The target is a glycosyltransferase family 92 protein from Caenorhabditis nigoni, possibly a single domain of it.

Target sequence: MSKAIYEYHKINELIPGPSRWNFYGKIIFMCNIADQLLLLLKDETSSMYVYMNSKDNKEPIVGLKLRQVIRIHRGNVRRNPTTNTKEGVVQVEMAGCHFVAWPHLGDANNPILKSSKNWTKSDIDQEKVRSAIGRRHETMKQFEAGGTCRKLRANRILRGKLENSPRYQLGMLWKWTSE

Starting binder sequence: MTPEEVYEELDRNLKEFLQALREGKLDLTPEDKIEIIEVLLEIYEEDDVTPEMRETIHQIIKILFEMLAQ

Co-folded model of the target and the binder:
Amino acid sequence: MSKAIYEYHKINELIPGPSRWNFYGKIIFMCNIADQLLLLLKDETSSMYVYMNSKDNKEPIVGLKLRQVIRIHRGNVRRNPTTNTKEGVVQVEMAGCHFVAWPHLGDANNPILKSSKNWTKSDIDQEKVRSAIGRRHETMKQFEAGGTCRKLRANRILRGKLENSPRYQLGMLWKWTSE
Amino acid sequence: MTPEEVYEELDRNLKEFLQALREGKLDLTPEDKIEIIEVLLEIYEEDDVTPEMRETIHQIIKILFEMLAQ
Repeated sequence: MSKAIYEYHKINELIPGPSRWNFYGKIIFMCNIADQLLLLLKDETSSMYVYMNSKDNKEPIVGLKLRQVIRIHRGNVRRNPTTNTKEGVVQVEMAGCHFVAWPHLGDANNPILKSSKNWTKSDIDQEKVRSAIGRRHETMKQFEAGGTCRKLRANRILRGKLENSPRYQLGMLWKWTSE
Repeated sequence: MTPEEVYEELDRNLKEFLQALREGKLDLTPEDKIEIIEVLLEIYEEDDVTPEMRETIHQIIKILFEMLAQ
């Protein structure tokens, strides 16, 4: 009879607290931390780290991969007290939380992963799935032109932390003098 | 410095940094860890990064997140 109506928000609009949020993102980083899956989701406005789990941690989150577009329904957002950054918490099939995932440039009618067989297509799925590439020449051109600068900045930061760590520097001195 | 020299320096620094992280010899604040993760994620997405460098970056980021979670 009536359908659930989901209001979608961009990542920069998500606010930590008790509210449940619906949003899309492209998976640009993922790794397992303890017994949770950590994702970095990016949209056109911002990015956000998301911790995902399910009851058995096997299906369907095992099939998530880099570059997929994911749609989260009823995810929580919290503020990490250590980093003071917002992050998502997605406990699949708890309190109506579920997701759908598509391959890069996929057909919105044919998702590759669904946390629930009761998923429904949204009118904006196709737009989100196709926009995962982002802007073409201008954005790619600017991004590629800055590549050496980004690597130079990374070099300065990494070298600075190595050289300004007393424990690392003391260890190097000890090794040199004990030869 | 040429772009090739910058790349080669990055490869050496990433390997040295990963080793120092694994040995527990770096004094990093939470803000340091976040900054390093963000800088490395931008490089992680670039097409000219080799699979070896991408894996080194991945391991560094994973360890930093593990440290932040404690």

All structures and binding effects described here come from computation, not from measurement.

## Candidate 1: E16D and D48I

If the binder undergoes E16D and D48I, its complex with the target is predicted to form about as readily. E16, in binder helix 1, forms a salt bridge with target R159 and a hydrogen bond with Y168, both of which the shorter aspartate loses. In a binder loop, isoleucine gives up D48's salt bridge to target K151. These links appear dispensable, and the starting design remains the template, the best design so far.

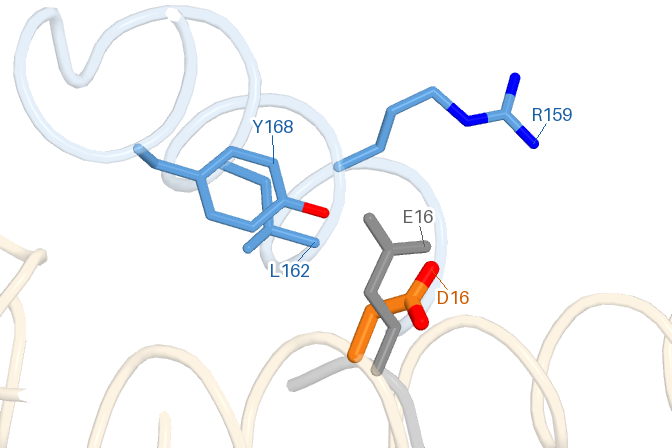
E16D beside target R159, L162 and Y168, with the old side chain gray, the new one orange and target residues blue. Only one of the repeated predictions is pictured each time, with dashes for its possible hydrogen bonds; the text counts only contacts that most of the models share.

## Candidate 2: E9A

Variant E9A shows essentially no change in predicted affinity. E9, in helix 1, rests against target N155, which alanine only grazes. The contact seems to contribute little, and the template stands.

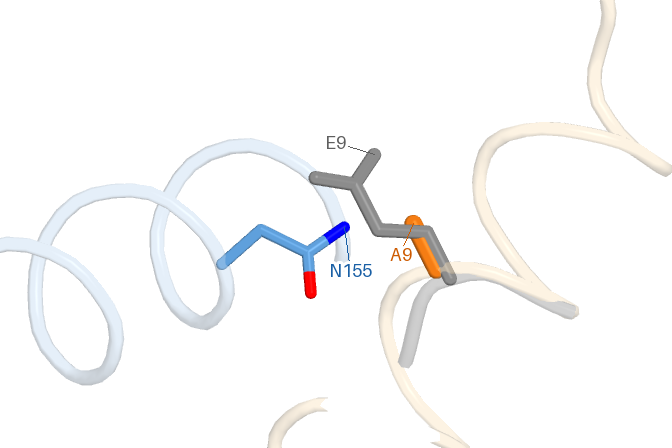
E9A with target N155.

## Candidate 3: E45Y

Following E45Y, the binder is expected to hold the target less tightly. E45, in helix 2, touches target I28. Tyrosine keeps that contact, reaches target L66 and M140, and hydrogen-bonds to the backbone of I28 and F29. These added contacts do not explain the decline, and the replacement is dropped.

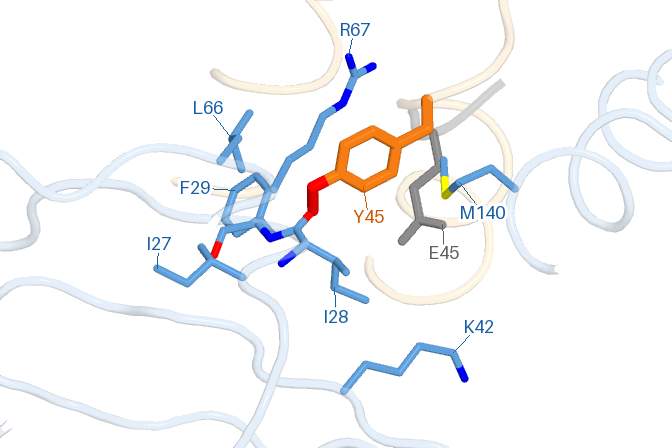
E45Y among target I28, F29, L66 and M140.

## Candidate 4: F17W and E66F

Two changes are made, F17W and E66F, and the computed outcome for binding is a decline. F17, in helix 1, lies against target L158 and L162. Tryptophan keeps both, adding K161 and a hydrogen bond to the L158 backbone. Position 66, in helix 3, only brushes target I33 with either side chain. Binder K25 and K62 lose hydrogen bonds, perhaps because the added bulk disturbs the fit. Neither replacement is kept.

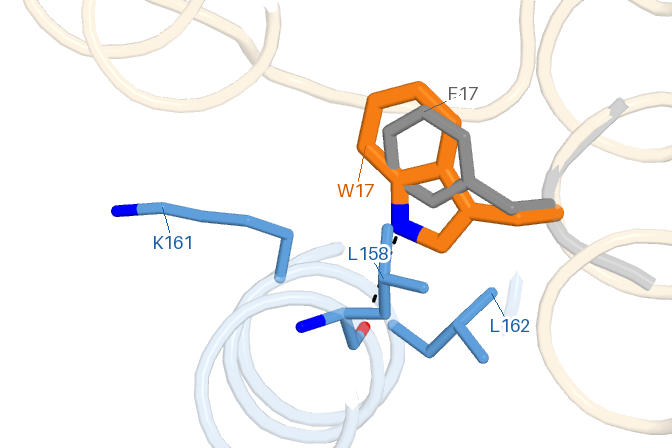
F17W with target L158, K161 and L162.

## Candidate 5: V6L and L14R

Together, V6L and L14R are predicted to strongly disfavor complex formation. In the template's helix 1, V6 nestles among target T148, K151 and L152, while L14 meets L158. The variant cannot be placed reliably on the target. Leucine may crowd the first site, or arginine may bring charge into a nonpolar contact, but the effects cannot be separated. Both are discarded.

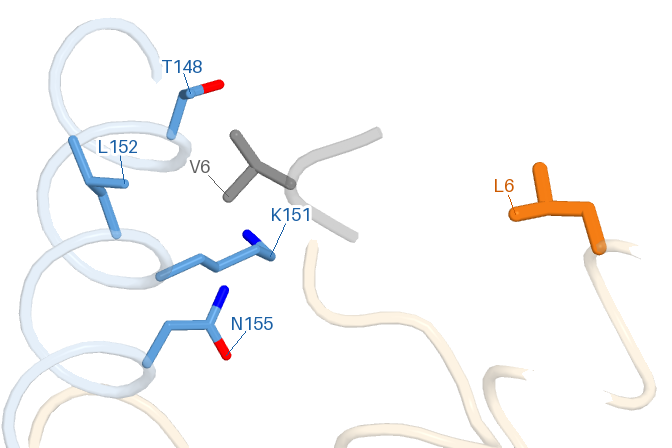
V6L, overlaid on the earlier design's pose, with target T148, K151, L152 and N155.

## Candidate 6: N13T and K62Y

With N13T and K62Y, the complex is expected to form far less readily. Threonine preserves the hydrogen bonds from position 13, in helix 1, to target N155 and R159. In helix 3, tyrosine exchanges K62's hydrogen bond to the target N32 backbone for contact with C31. Binder V6, E9 and L10 all lose interactions with N155, suggesting that helix 1 sits less well. The template is unchanged.

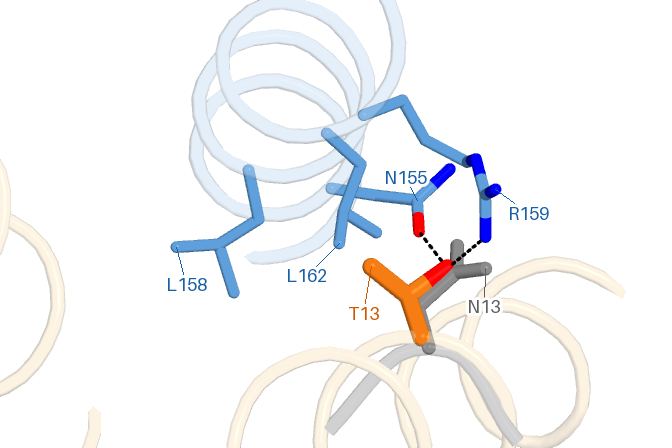
N13T with target N155, L158, R159 and L162.

## Candidate 7: L41F

Variant L41F, modelled against the target, shows a loss in affinity. In helix 2, leucine and phenylalanine both contact target F29, L40 and Y49. However, binder H58 and K62 lose their hydrogen bonds to the target backbone. The larger ring may nudge helix 3 while gaining no new partner itself, and leucine stays in the template.

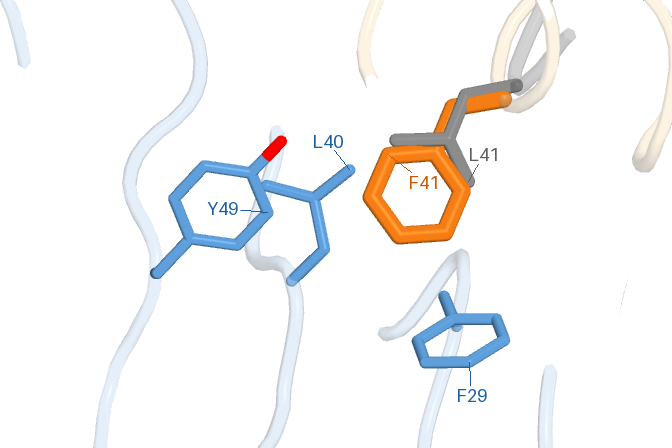
L41F with target F29, L40 and Y49.

## Candidate 8: K25L

Following K25L, the binder is predicted to bind more tightly. This residue, in the loop after helix 1, retains its backbone hydrogen bonds to target S165 and Y168. Lysine leans on Y168, whereas leucine lies against R167 as well. Removing a positive charge near that arginine while supplying nonpolar surface plausibly accounts for the gain. This candidate becomes the template.

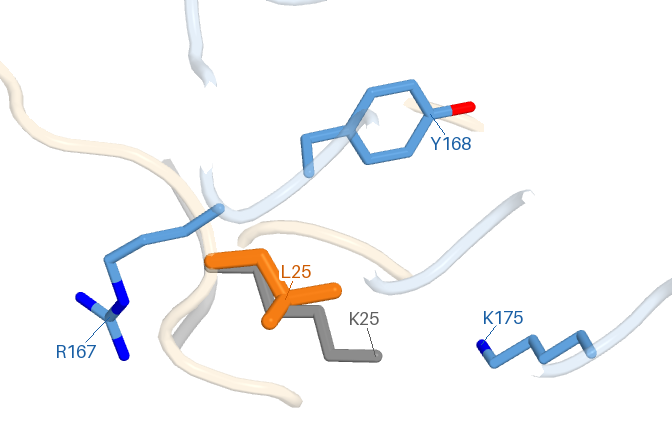
K25L with target R167, Y168 and K175.

## Candidate 9: I34V

The binder receives I34V, and the computed outcome is no appreciable change in binding. Both side chains, in helix 2, touch target T83, so isoleucine's extra carbon appears unnecessary. The template keeps I34.

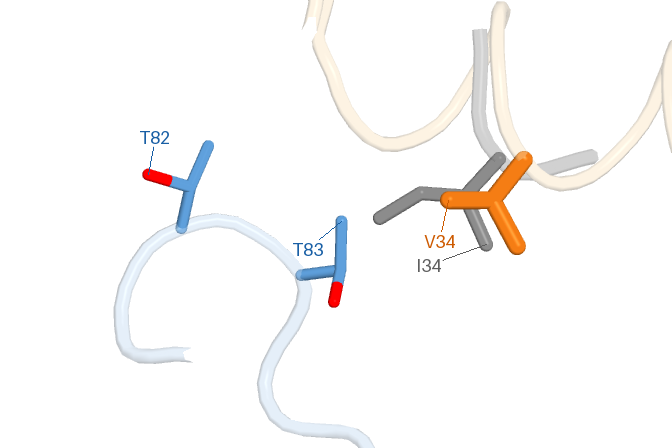
I34V with target T82 and T83.

## Candidate 10: L14F and E46R

The pair L14F and E46R is predicted to weigh heavily against complex formation. Phenylalanine extends position 14's contacts from target L158 to A154 and N155, while binder V6 loses much of its hold. E46, in the loop after helix 2, forms salt bridges with target R150 and K151. Arginine instead reaches F143 and G147 and puts a positive charge near R150. Crowding, repulsion or both could be responsible, and neither replacement is retained.

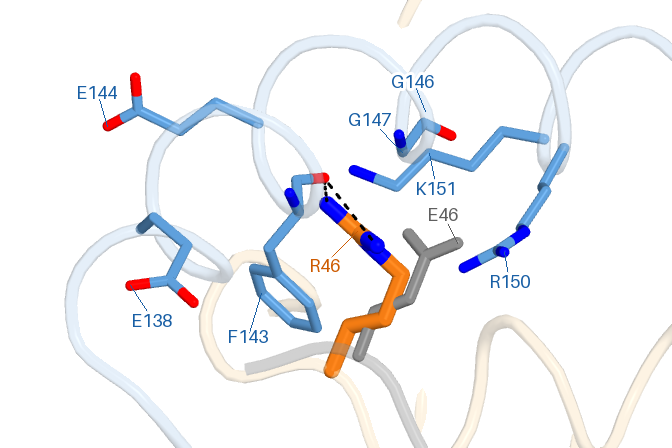
E46R with target F143, G147, R150 and K151.

## Candidate 11: Q19E and D27V

If the binder takes Q19E and D27V, the complex is expected to form about as readily as the template's. Position 19, in helix 1, has no lasting target contact either way. Valine removes the salt bridge from loop residue D27 to target R167 and merely skims S165. That bridge also seems expendable, and the template stays.

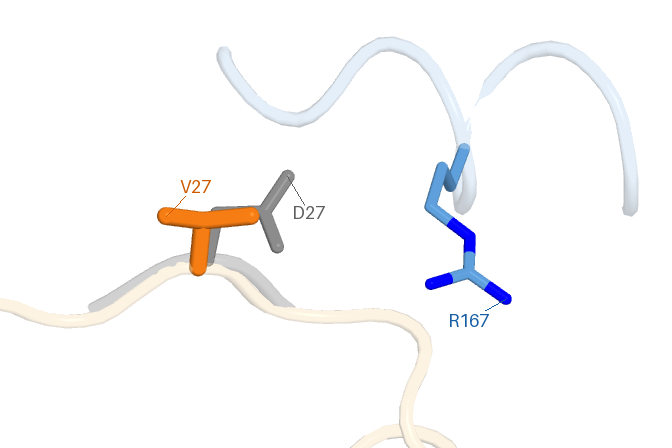
D27V with target R167.

## Candidate 12: Y7A and F65I

The variant with Y7A and F65I shows a gain in predicted affinity. In helix 1, alanine gives up most of Y7's contact with target K151. In helix 3, isoleucine meets the same target residues as F65: I33, L38 and Y49. Binder E66 and L68 gain contacts, E35 pairs with target R153, and K62 loses a hydrogen bond. Smaller side chains may let the helices settle better, though neither replacement can be credited alone. Both enter the template.

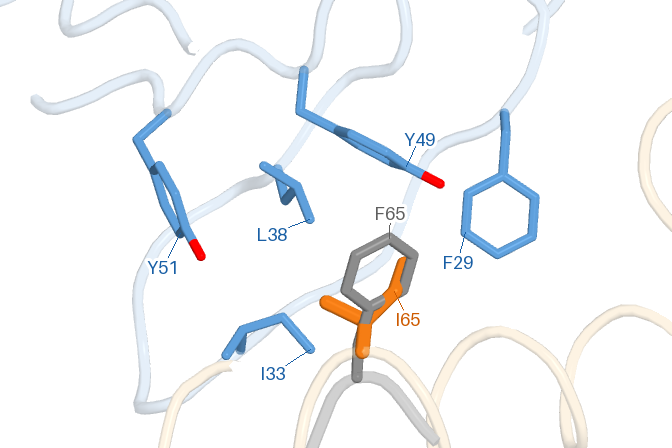
F65I with target I33, L38 and Y49.

## Candidate 13: L25F

Following L25F, the binder is expected to bind about as tightly as the template. Leucine contacts target R167 and Y168, while phenylalanine contacts Y168 and G171, and the backbone bond to S165 survives. Either nonpolar side chain seems to suit this loop position. Leucine is retained.

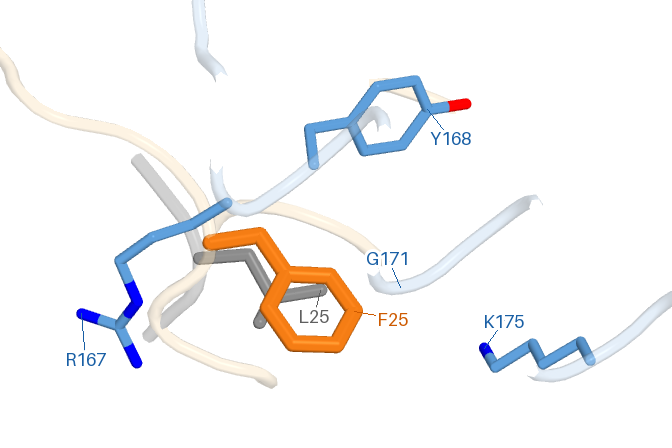
L25F with target R167, Y168 and G171.

## Candidate 14: L41F and E42R

Helix 2 receives L41F and E42R, and the modelled outcome for binding is a steep decline. Position 41 loses its hold on target F29 and L40. E42 lies against target R150, so arginine here brings like charges together. L41F was already unfavorable alone, and repulsion probably compounds the damage. Both are set aside.

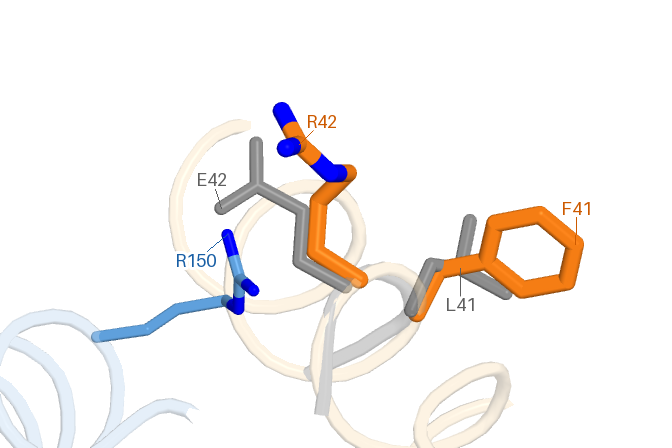
L41F and E42R with target R150, the old binder overlaid on the new pose.

## Candidate 15: I34G and E42D

In the model, I34G and E42D leave complex formation largely unaffected. Glycine abandons the contact with target T83. Aspartate trades contact with target R150 for a salt bridge to R153, which binder E35 relinquishes. Keeping a negative charge at position 42 likely suits these arginines. The template carries on unaltered.

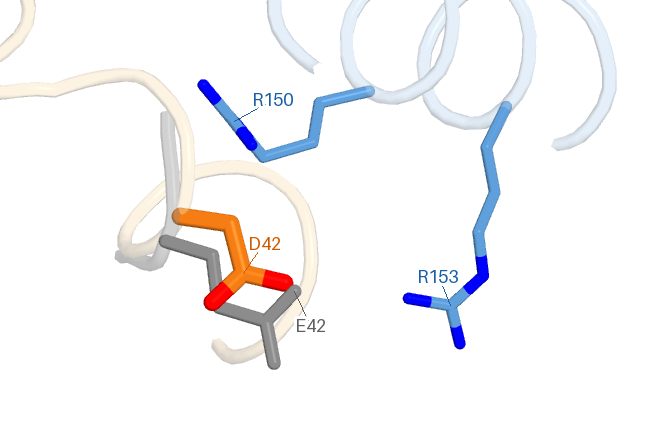
E42D with target R150 and R153.

## Candidate 16: L41H and E46V

If the binder undergoes L41H and E46V, the complex is predicted to form more readily. Histidine keeps leucine's contacts with target F29 and L40 and hydrogen-bonds to Y49, something phenylalanine's ring cannot do. Valine still touches target F143 but forfeits the salt bridges to R150 and K151, so position 46 apparently need not be acidic. The new hydrogen bond may contribute, although neither replacement is tested alone. Both join the template.

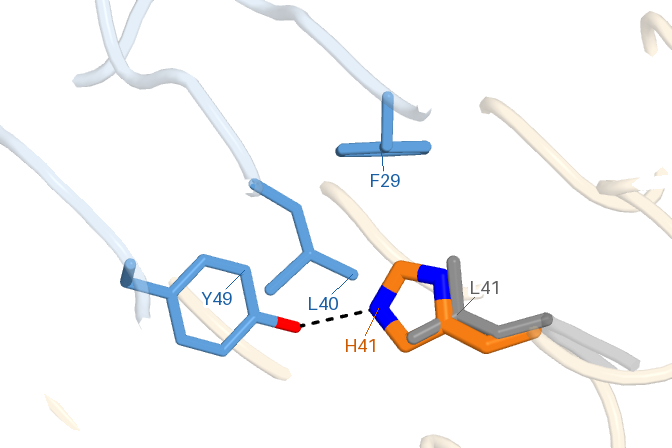
L41H with target F29, L40 and Y49.

## Candidate 17: F17D and D27G

The variant with F17D and D27G shows a loss in computed affinity. Aspartate leaves F17's partners, target L158 and L162, for R167, and glycine ends D27's faint contacts with S165 and R167. The binder shifts, pulling V6 away from target T148, K151 and L152. Since position 27 tolerated valine, losing the nonpolar ring is the likelier cause, though glycine may also loosen the loop. Neither is adopted.

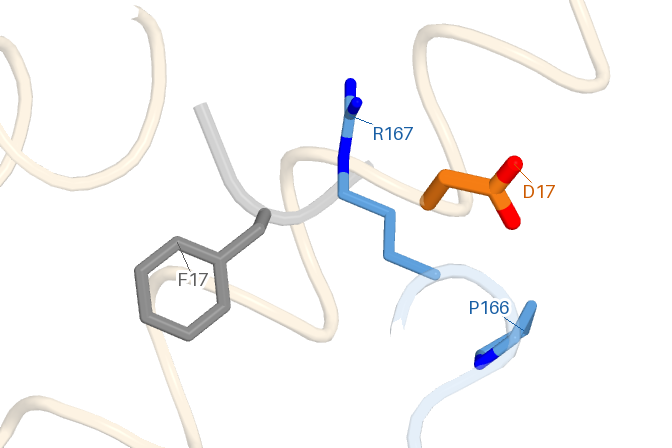
F17D with target P166 and R167, the old binder overlaid on the new pose.

## The resulting design

The best design is candidate 16, which carries Y7A, K25L, L41H, E46V and F65I. Its interface is modelled with confidence, and it is predicted to bind far better than the starting design.

Final binder sequence: MTPEEVAEELDRNLKEFLQALREGLLDLTPEDKIEIIEVLHEIYEVDDVTPEMRETIHQIIKILIEMLAQ

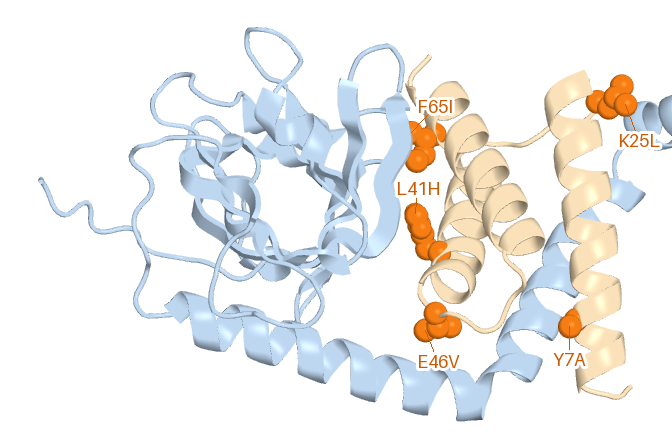
The final complex, with the target pale blue, the binder pale orange and side chains that differ from the start as orange spheres.

Along the target's helical surface from T148 to L162, the predictions favor keeping binder V6, L10, L14 and F17 as nonpolar contacts, with N13 hydrogen-bonding to target N155 and R159. Every candidate altering position 6, 13, 14 or 17 fares worse, though always with a second replacement present. Beside target R167 and Y168, position 25 does better with leucine, and likely phenylalanine, than with lysine.

On the target strands around F29, L38, L40 and Y49, the favored combination includes a hydrogen-bonding histidine at binder position 41 and a compact nonpolar isoleucine at 65, accompanied by alanine at 7 and valine at 46. Position 42 suits an acidic residue, while positions 9 and 34 and the salt bridges from 16, 27 and 48 appear forgiving.

The predictions argue against phenylalanine at 41, tyrosine at 45, extra bulk or charge in helix 1's nonpolar contacts, and arginine at 42 or 46, where it faces target R150.